The target is a bacterial nicotinamide-nucleotide amidase: MSLPADVVTELIRRGLRIATAESLTAGLLAATIADVPGASATLQGGVVAYQNEVKERLLGVDPSRLASHGAVDAGVAAQMAEGARRRLGADIGVATTGVAGPEPHQGRAVGTVYLGIAGLPGPAAEELHLDGDREGIRRGTVEAALRSVLRRLDREARA

The starting binder is an 88-residue minibinder: DDDEEEVKLNYGLGADDLERVSIKSARYNKKKDTVKALFIVVDDDGDEEPVPVDIPVSELQKGRSGNYAYATVNVKGFEVEVEVTLPQ

The predicted pose of the binder on its target:
Amino acid sequence: MSLPADVVTELIRRGLRIATAESLTAGLLAATIADVPGASATLQGGVVAYQNEVKERLLGVDPSRLASHGAVDAGVAAQMAEGARRRLGADIGVATTGVAGPEPHQGRAVGTVYLGIAGLPGPAAEELHLDGDREGIRRGTVEAALRSVLRRLDREARA
Amino acid sequence: DDDEEEVKLNYGLGADDLERVSIKSARYNKKKDTVKALFIVVDDDGDEEPVPVDIPVSELQKGRSGNYAYATVNVKGFEVEVEVTLPQ
């Protein structure tokens, strides 16, 4: 069974809804979840928060943090995830923000990505260092986000 | 070293703690079957300290798919959740 299918199966089994907040992946995370038959039982929705003003306006990300740290930032990722969870009425929020390239952005190297995770046990943010071109980094981000969700679901079951 | 191979290591902390802890390198030592990670920790004075952490593969929890493995490690009092890609 594929990684997206494993995630959707576990979310449905637990009666959990997931929402996404996507910058660099620009909807690819939500689309990957939606590709799984039956995903409508768990995919609450998502926000493509490509611009900082959308992060603030739709997800409630702190504008002073955006101004001082930029969007490629652990705190911004955590706030994006919590914003998606709360604003879309989901149990879980997952956020992506990072540098897909080809050029560095805001002092961050290509392949630097932050995940935000809200509504599951574990750290509110994760820092990824991904290889590849723009497409590879965006797809690698989706895979890392899904692995993180699944790992946290598996940990919760054991608790 | 011929017995060591660079590996990718992703890691998670609380969002504010990620300003204090970063990864400089991670290598898999084939002979010892151990992931050798070098973290950088920024203390309260802003000074950087390199912190080596050895993670035996026997202490890693395998993921459901692929060659990913996970652990929680203590890095100068920070509880760091790591994900490592194990070599083929």

The site centres on the target strand running from Ala124 to Leu130, which pairs with the binder's second strand. To one side, a binder helix meets the target's Ala74, Arg65 and His69. To the other, binder strands face a target helix bearing Arg147, Arg151 and Arg155. All structures and outcomes here are computed, so read every effect on binding as a prediction. Edited residues are always the binder's, and the partners named for them are the target's.

Trial 1 combines L13E and E19I. Leu13 pairs its backbone with Ala125, while Glu19, in the binder helix, salt-bridges Arg65 and hydrogen-bonds His69. The edits are predicted to strongly disfavor complex formation. The binder cannot be placed reliably, so we can only guess whether the added charge or the deleted salt bridge is responsible.

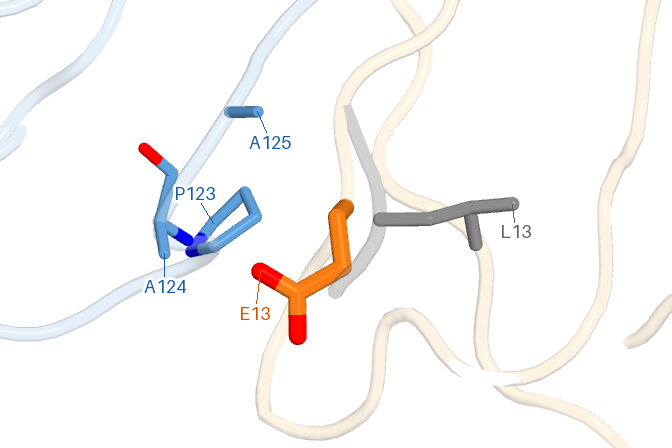
L13E laid onto the earlier pose near target Pro123, Ala124 and Ala125, with the old side chain gray, the new one orange and target residues blue. Dashes in these pictures mark polar contacts in a single prediction; the text follows the consensus of the predictions, so the two can differ.

Trial 2 is Y11N. Tyr11, on the pairing strand, holds Glu127 through both backbone and side chain. Honestly, the mutant looks like an improvement in the model, and it becomes the best design so far. The pose shifts: Asn11 pairs with His129, and Leu13 with Glu127. The gain may come from this new strand register.

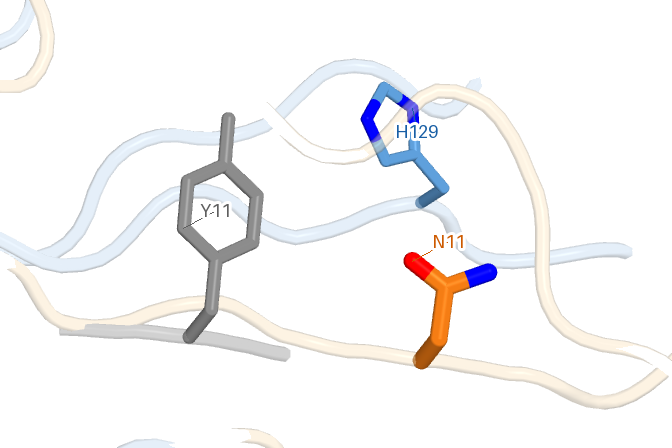
Y11N beside target His129, with the old binder laid onto the new pose.

Trial 3 makes L13N, where leucine now pairs with Glu127. Relative to the best design so far, it weakens the predicted association. The backbone bond survives, so the contacts offer no explanation, though asparagine is generally a poorer strand former.

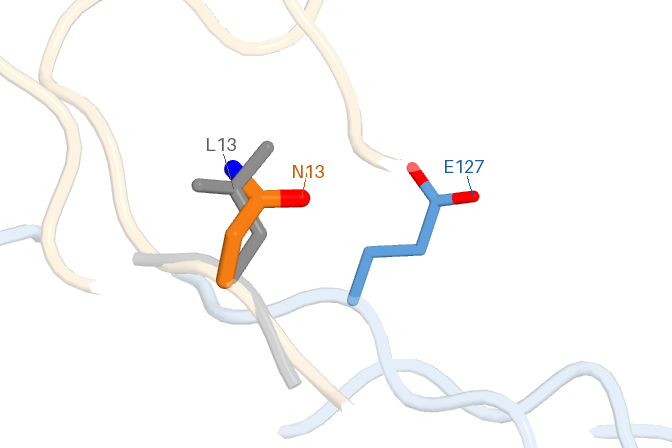
L13N beside target Glu127.

Trial 4 brings A15S and L18I to the binder helix. Ala15 grazes Pro123 and Ala125, and Leu18 rests against Ala74 and Ala125 through Glu127. Swap these in and the predicted binding ends up much weaker. Ser15 has no lasting contact, Ile18 keeps only Ala74, and Asn11 loses its pairing with His129. The helix probably seats less well.

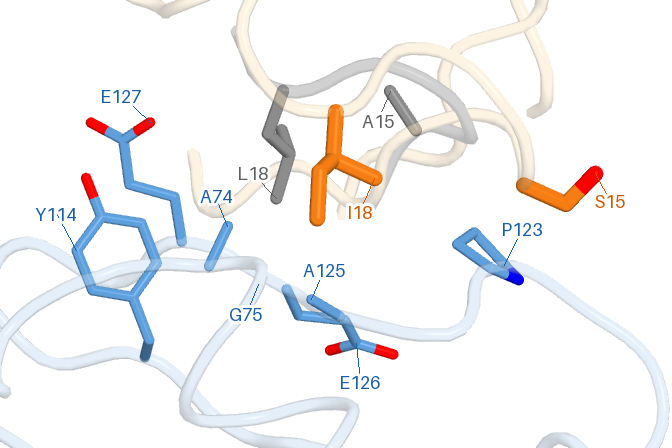
L18I and A15S near target Ala74, Pro123, Ala125 and Glu127.

Trial 5 pairs G14N with S22V. Gly14, in a loop, brushes Pro123, Ala125 and Glu126, while Ser22 just reaches Glu127. Carrying both, the modelled complex appears far less stable. Neither new residue engages the target, and Asn11 slides back to Glu127. Losing the shifted register may be the cost.

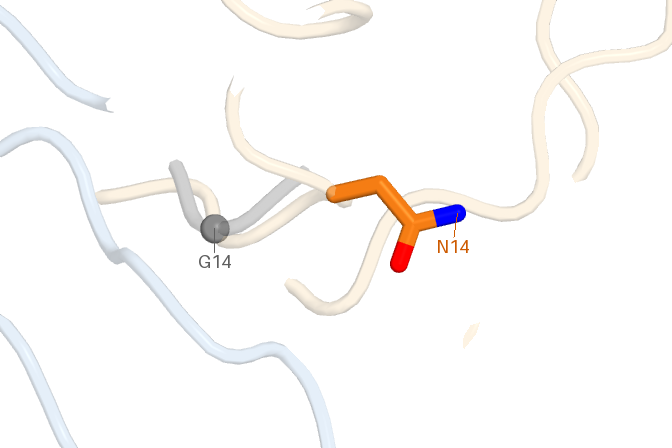
G14N, with the old binder laid onto the new pose and no target residue close enough to draw.

Trial 6 makes L13A and S65Y. Leu13 pairs with Glu127, and Ser65 sits in a loop without a steady partner. With these edits, the binder may well bind more avidly, the model suggests, and both are carried forward. Tyr65 lies against Ser2, Leu3, Asp6 and Leu150, hydrogen-bonding Asp6 and the target's N-terminal backbone. The strand returns to its original register, with Ala13 opposite Ala125. The added surface could help, but the two edits cannot be separated.

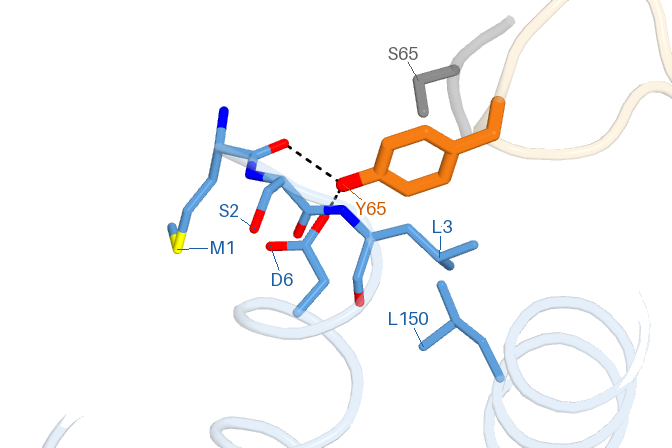
S65Y among target Met1, Ser2, Leu3, Asp6 and Leu150.

Trial 7 is L18M, replacing a leucine that touches Ala74, Ala125 and Glu126. By prediction, it heavily disfavors complex formation. Met18 extends to Tyr114 and Glu127, but binder Ala15 leaves Ala74, binder Asp16 loses target Arg65, and binder Lys8 loses its hydrogen bond to His129. Those losses may outweigh the extra reach here.

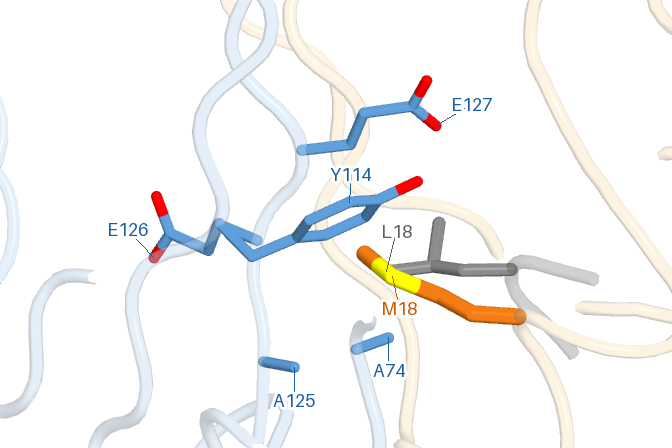
L18M near target Ala74, Tyr114 and Ala125 through Glu127.

Trial 8 combines Y68H and E83Q. Both strand residues hold Arg147, Tyr68 by packing and a hydrogen bond, Glu83 by a salt bridge. Honestly, the modelled mutant looks like a big step backward. The pose shifts, leaving His68 skimming Asp131 and Gly140, and Gln83 skimming Leu130 and Ala144. Releasing Arg147 is the likely cause.

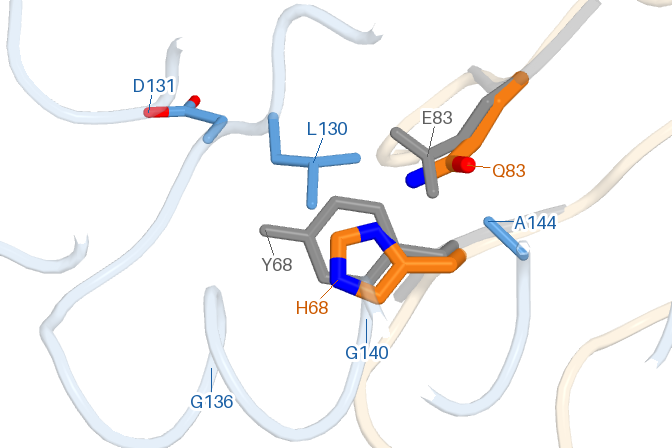
Y68H and E83Q near target Leu130, Asp131, Gly140 and Ala144, with the old binder laid onto the new pose.

Trial 9 makes A15I and R64N. Ala15 sits against Ala74, while Arg64, in a loop, lies on Leu150 and salt-bridges Asp154. Relative to the best design so far, the pair sharply weakens the computed association. Ile15 meets Gly75, Ala78 and Ala124, Asn64 hardly reaches Asp154, and Ala13 unpairs from Ala125. Either crowding by isoleucine or the lost charge could be responsible.

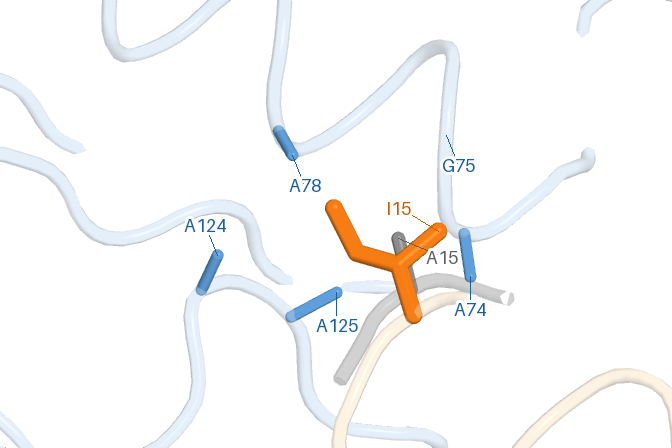
A15I near target Ala74, Gly75, Ala78 and Ala124.

Trial 10 brings L18V, I23E and E83D. Leu18 covers Ala74, Ala125 and Glu126, Ile23 grazes His129, and Glu83 bridges to Arg147. Swap them in and we get a far weaker predicted binder. No trustworthy pose emerges, so the cause is unclear, though the edits shorten side chains on both flanks of the site.

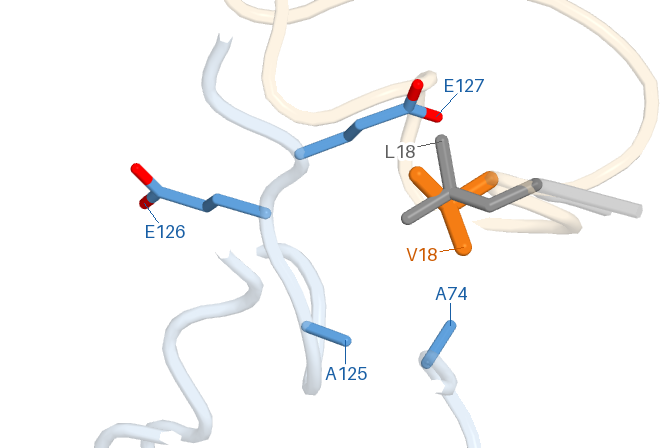
L18V near target Ala74 and Ala125 through Glu127.

Trial 11 puts L18W in place of that same leucine beside Ala74 and Ala125. Carrying it, the complex appears much less stable in the model. Trp18 lies over Ala74, Gly75 and Ala78, away from the target strand, and binder Ala15 and Asp16 lose their partners. The rigid indole is probably too bulky to sit between target helix and strand.

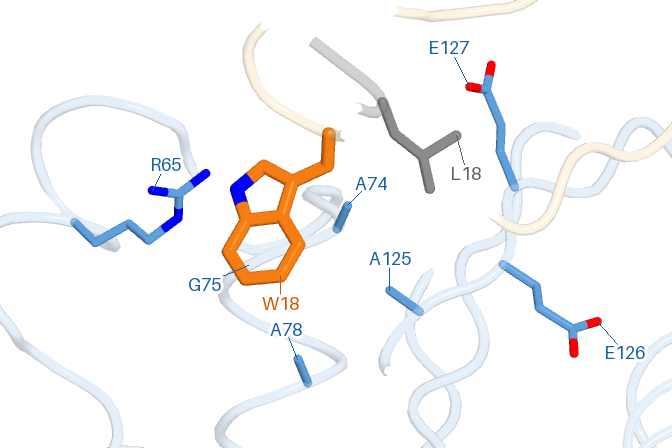
L18W near target Arg65, Ala74, Gly75, Ala78 and Ala125.

Trial 12 combines N11F, A13L and E83D. Asn11 and Ala13 pair with Glu127 and Ala125, and Glu83 bridges to Arg147. With these, the binder is expected to bind far less avidly. All those interactions persist, and Phe11 adds packing against Glu127, but binder Glu81 loses Arg151 and Lys8 loses its bond to His129. Such modest changes hardly explain the drop.

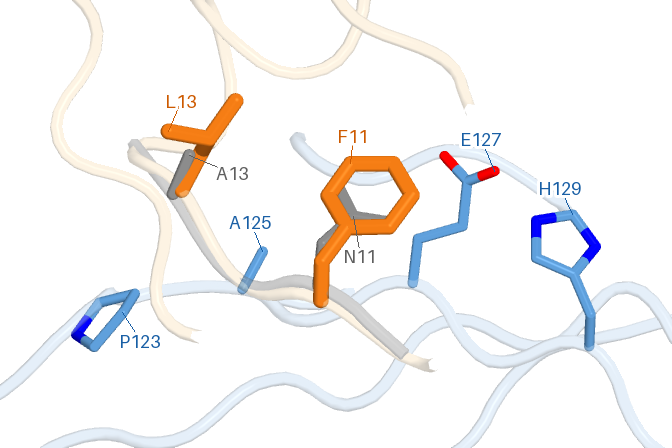
N11F and A13L near target Pro123, Ala125, Glu127 and His129.

Trial 13 makes N11Y and L18M. Asn11 holds Glu127 by backbone pairing, and Leu18 touches Ala74, Ala125 and Glu126. Together the edits likely favor complex formation, by prediction, and both are kept. Tyr11 adds packing and a hydrogen bond to Glu127, which Met18 also reaches, along with Tyr114. Since L18M alone fared badly in trial 7, tyrosine makes the difference, perhaps by securing Glu127 in this register.

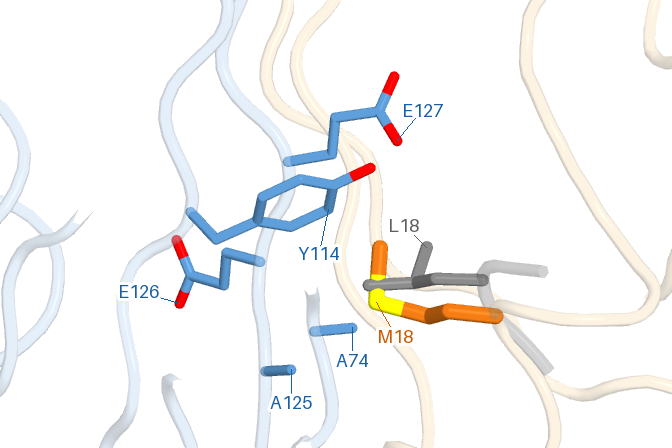
L18M beside target Ala74, Tyr114 and Ala125 through Glu127.

Trial 14 brings I23V, N29S and G63E. Ile23 rests on His129, while Asn29 and the loop residue Gly63 have no steady partners. Honestly, this mutant looks like a predicted improvement, and it becomes the best design so far. Val23 and Ser29 make no lasting contact, but Glu63 salt-bridges Arg147 and Arg151, and Ala13 gains a backbone bond to Ala124. Charge complementarity is a plausible reason, although Glu63 is not tested alone.

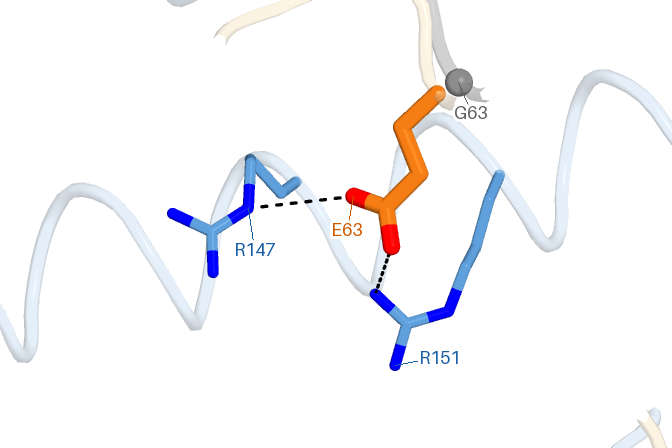
G63E beside target Arg147 and Arg151.

Trial 15 combines A13V, Y65W and E81Y. Ala13 pairs with Ala124 and Ala125, Tyr65 holds the target's N-terminus and Leu150, and Glu81, on a strand, bridges Arg151 and Arg155. Relative to the best design so far, the edits greatly weaken the modelled association. Val13 loses Ala124, Trp65 gives up Leu150 and the backbone bonds, and Tyr81 trades salt bridges for packing and a hydrogen bond. Any of these could contribute.

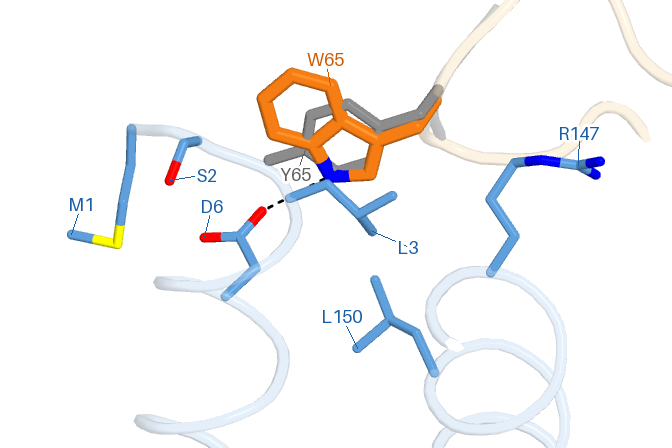
Y65W among target Met1, Ser2, Leu3, Asp6 and Leu150.

Trial 16 makes G14S and Y65E. Gly14 brushes Ala124, and Tyr65 contacts Met1 through Leu3, Asp6 and Leu150. Swap these in and predicted binding stays about the same, so neither is kept. Ser14 has no steady contact, and Glu65 retains only Leu3 while sitting near the like-charged Asp6. A new salt bridge from binder Arg64 to target Glu10 may compensate, but the tyrosine seems dispensable.

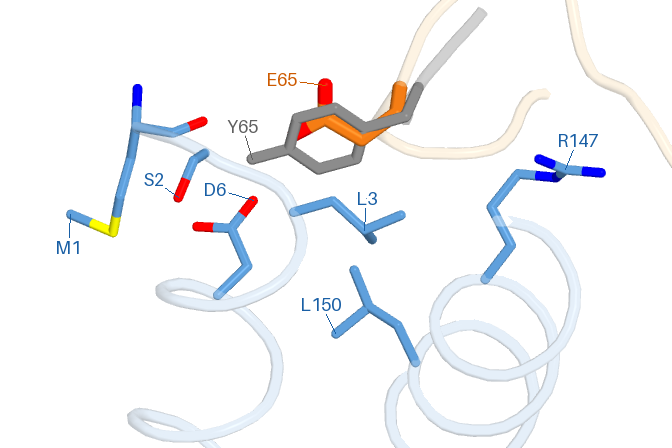
Y65E near target Ser2, Leu3, Asp6 and Leu150.

Trial 17 pairs A13F with Y68L. Ala13 bonds to the backbone of Ala124 and Ala125, and Tyr68 lies against Arg147. Carrying both, the computed complex appears far less stable. Phe13 keeps the pairing and reaches Ala74, and Leu68 still touches Arg147, but binder Met18 loses Glu126 and Glu63 loses Arg147. Either edit may be unsettling its neighbours.

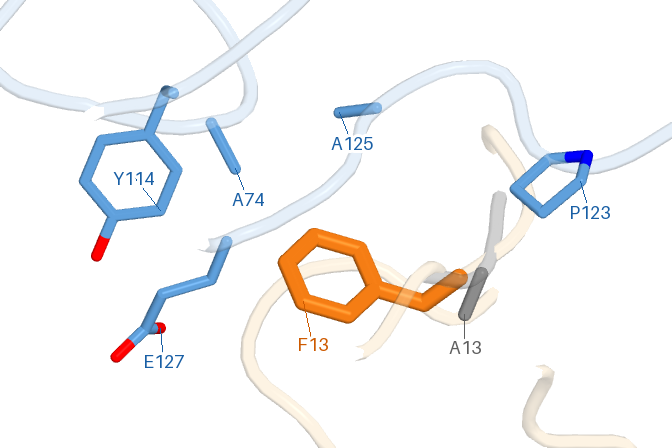
A13F near target Ala74, Tyr114, Pro123 and Ala125.

Trial 18 is E63R, replacing the glutamate that bridges Arg147 and Arg151. With it, the binder is predicted to bind much less avidly. Arg63 only grazes Arg151 and Asp154, and neighbouring binder Arg64 lets go of Leu150 and Asp154. Repulsion from the target's arginines probably displaces the loop.

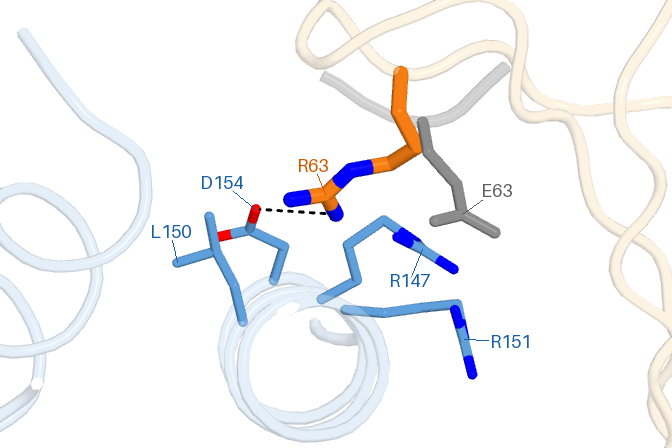
E63R near target Arg147, Leu150, Arg151 and Asp154.

The best design overall comes from trial 14, with a confidently modelled interface and far better predicted binding than the start. It carries L13A, L18M, I23V, N29S, G63E and S65Y, with Tyr11 restored.

Its sequence is: DDDEEEVKLNYGAGADDMERVSVKSARYSKKKDTVKALFIVVDDDGDEEPVPVDIPVSELQKERYGNYAYATVNVKGFEVEVEVTLPQ

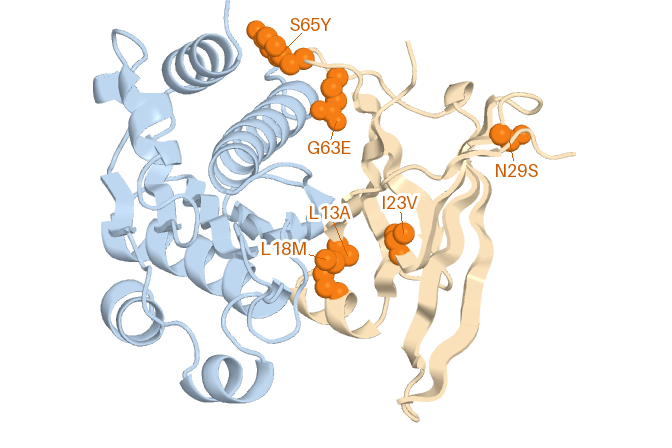
The final complex, with the target pale blue, the binder pale orange and side chains that differ from the start as orange spheres.

The predictions favor a binder strand paired along target Ala124 to His129, with Tyr11 on Glu127 and a small alanine at binder position 13, although larger residues replaced that alanine only alongside other edits. Binder position 18 suits an aliphatic side chain spanning Ala74 and the target strand: leucine, or methionine when Tyr11 accompanies it. Tryptophan there is disfavored, as are the variants containing valine or isoleucine.

Against target Arg147, Arg151 and Arg155, the models favor glutamates at binder positions 63, 81 and 83, with Tyr68 and Tyr70 alongside. The best design also keeps binder Arg64 on target Asp6 and Asp154, and binder Glu19 on target Arg65, while position 65 appears more tolerant. They argue against positive charge at binder position 63, and against combinations that shorten or neutralize the acids facing the arginine-rich helix.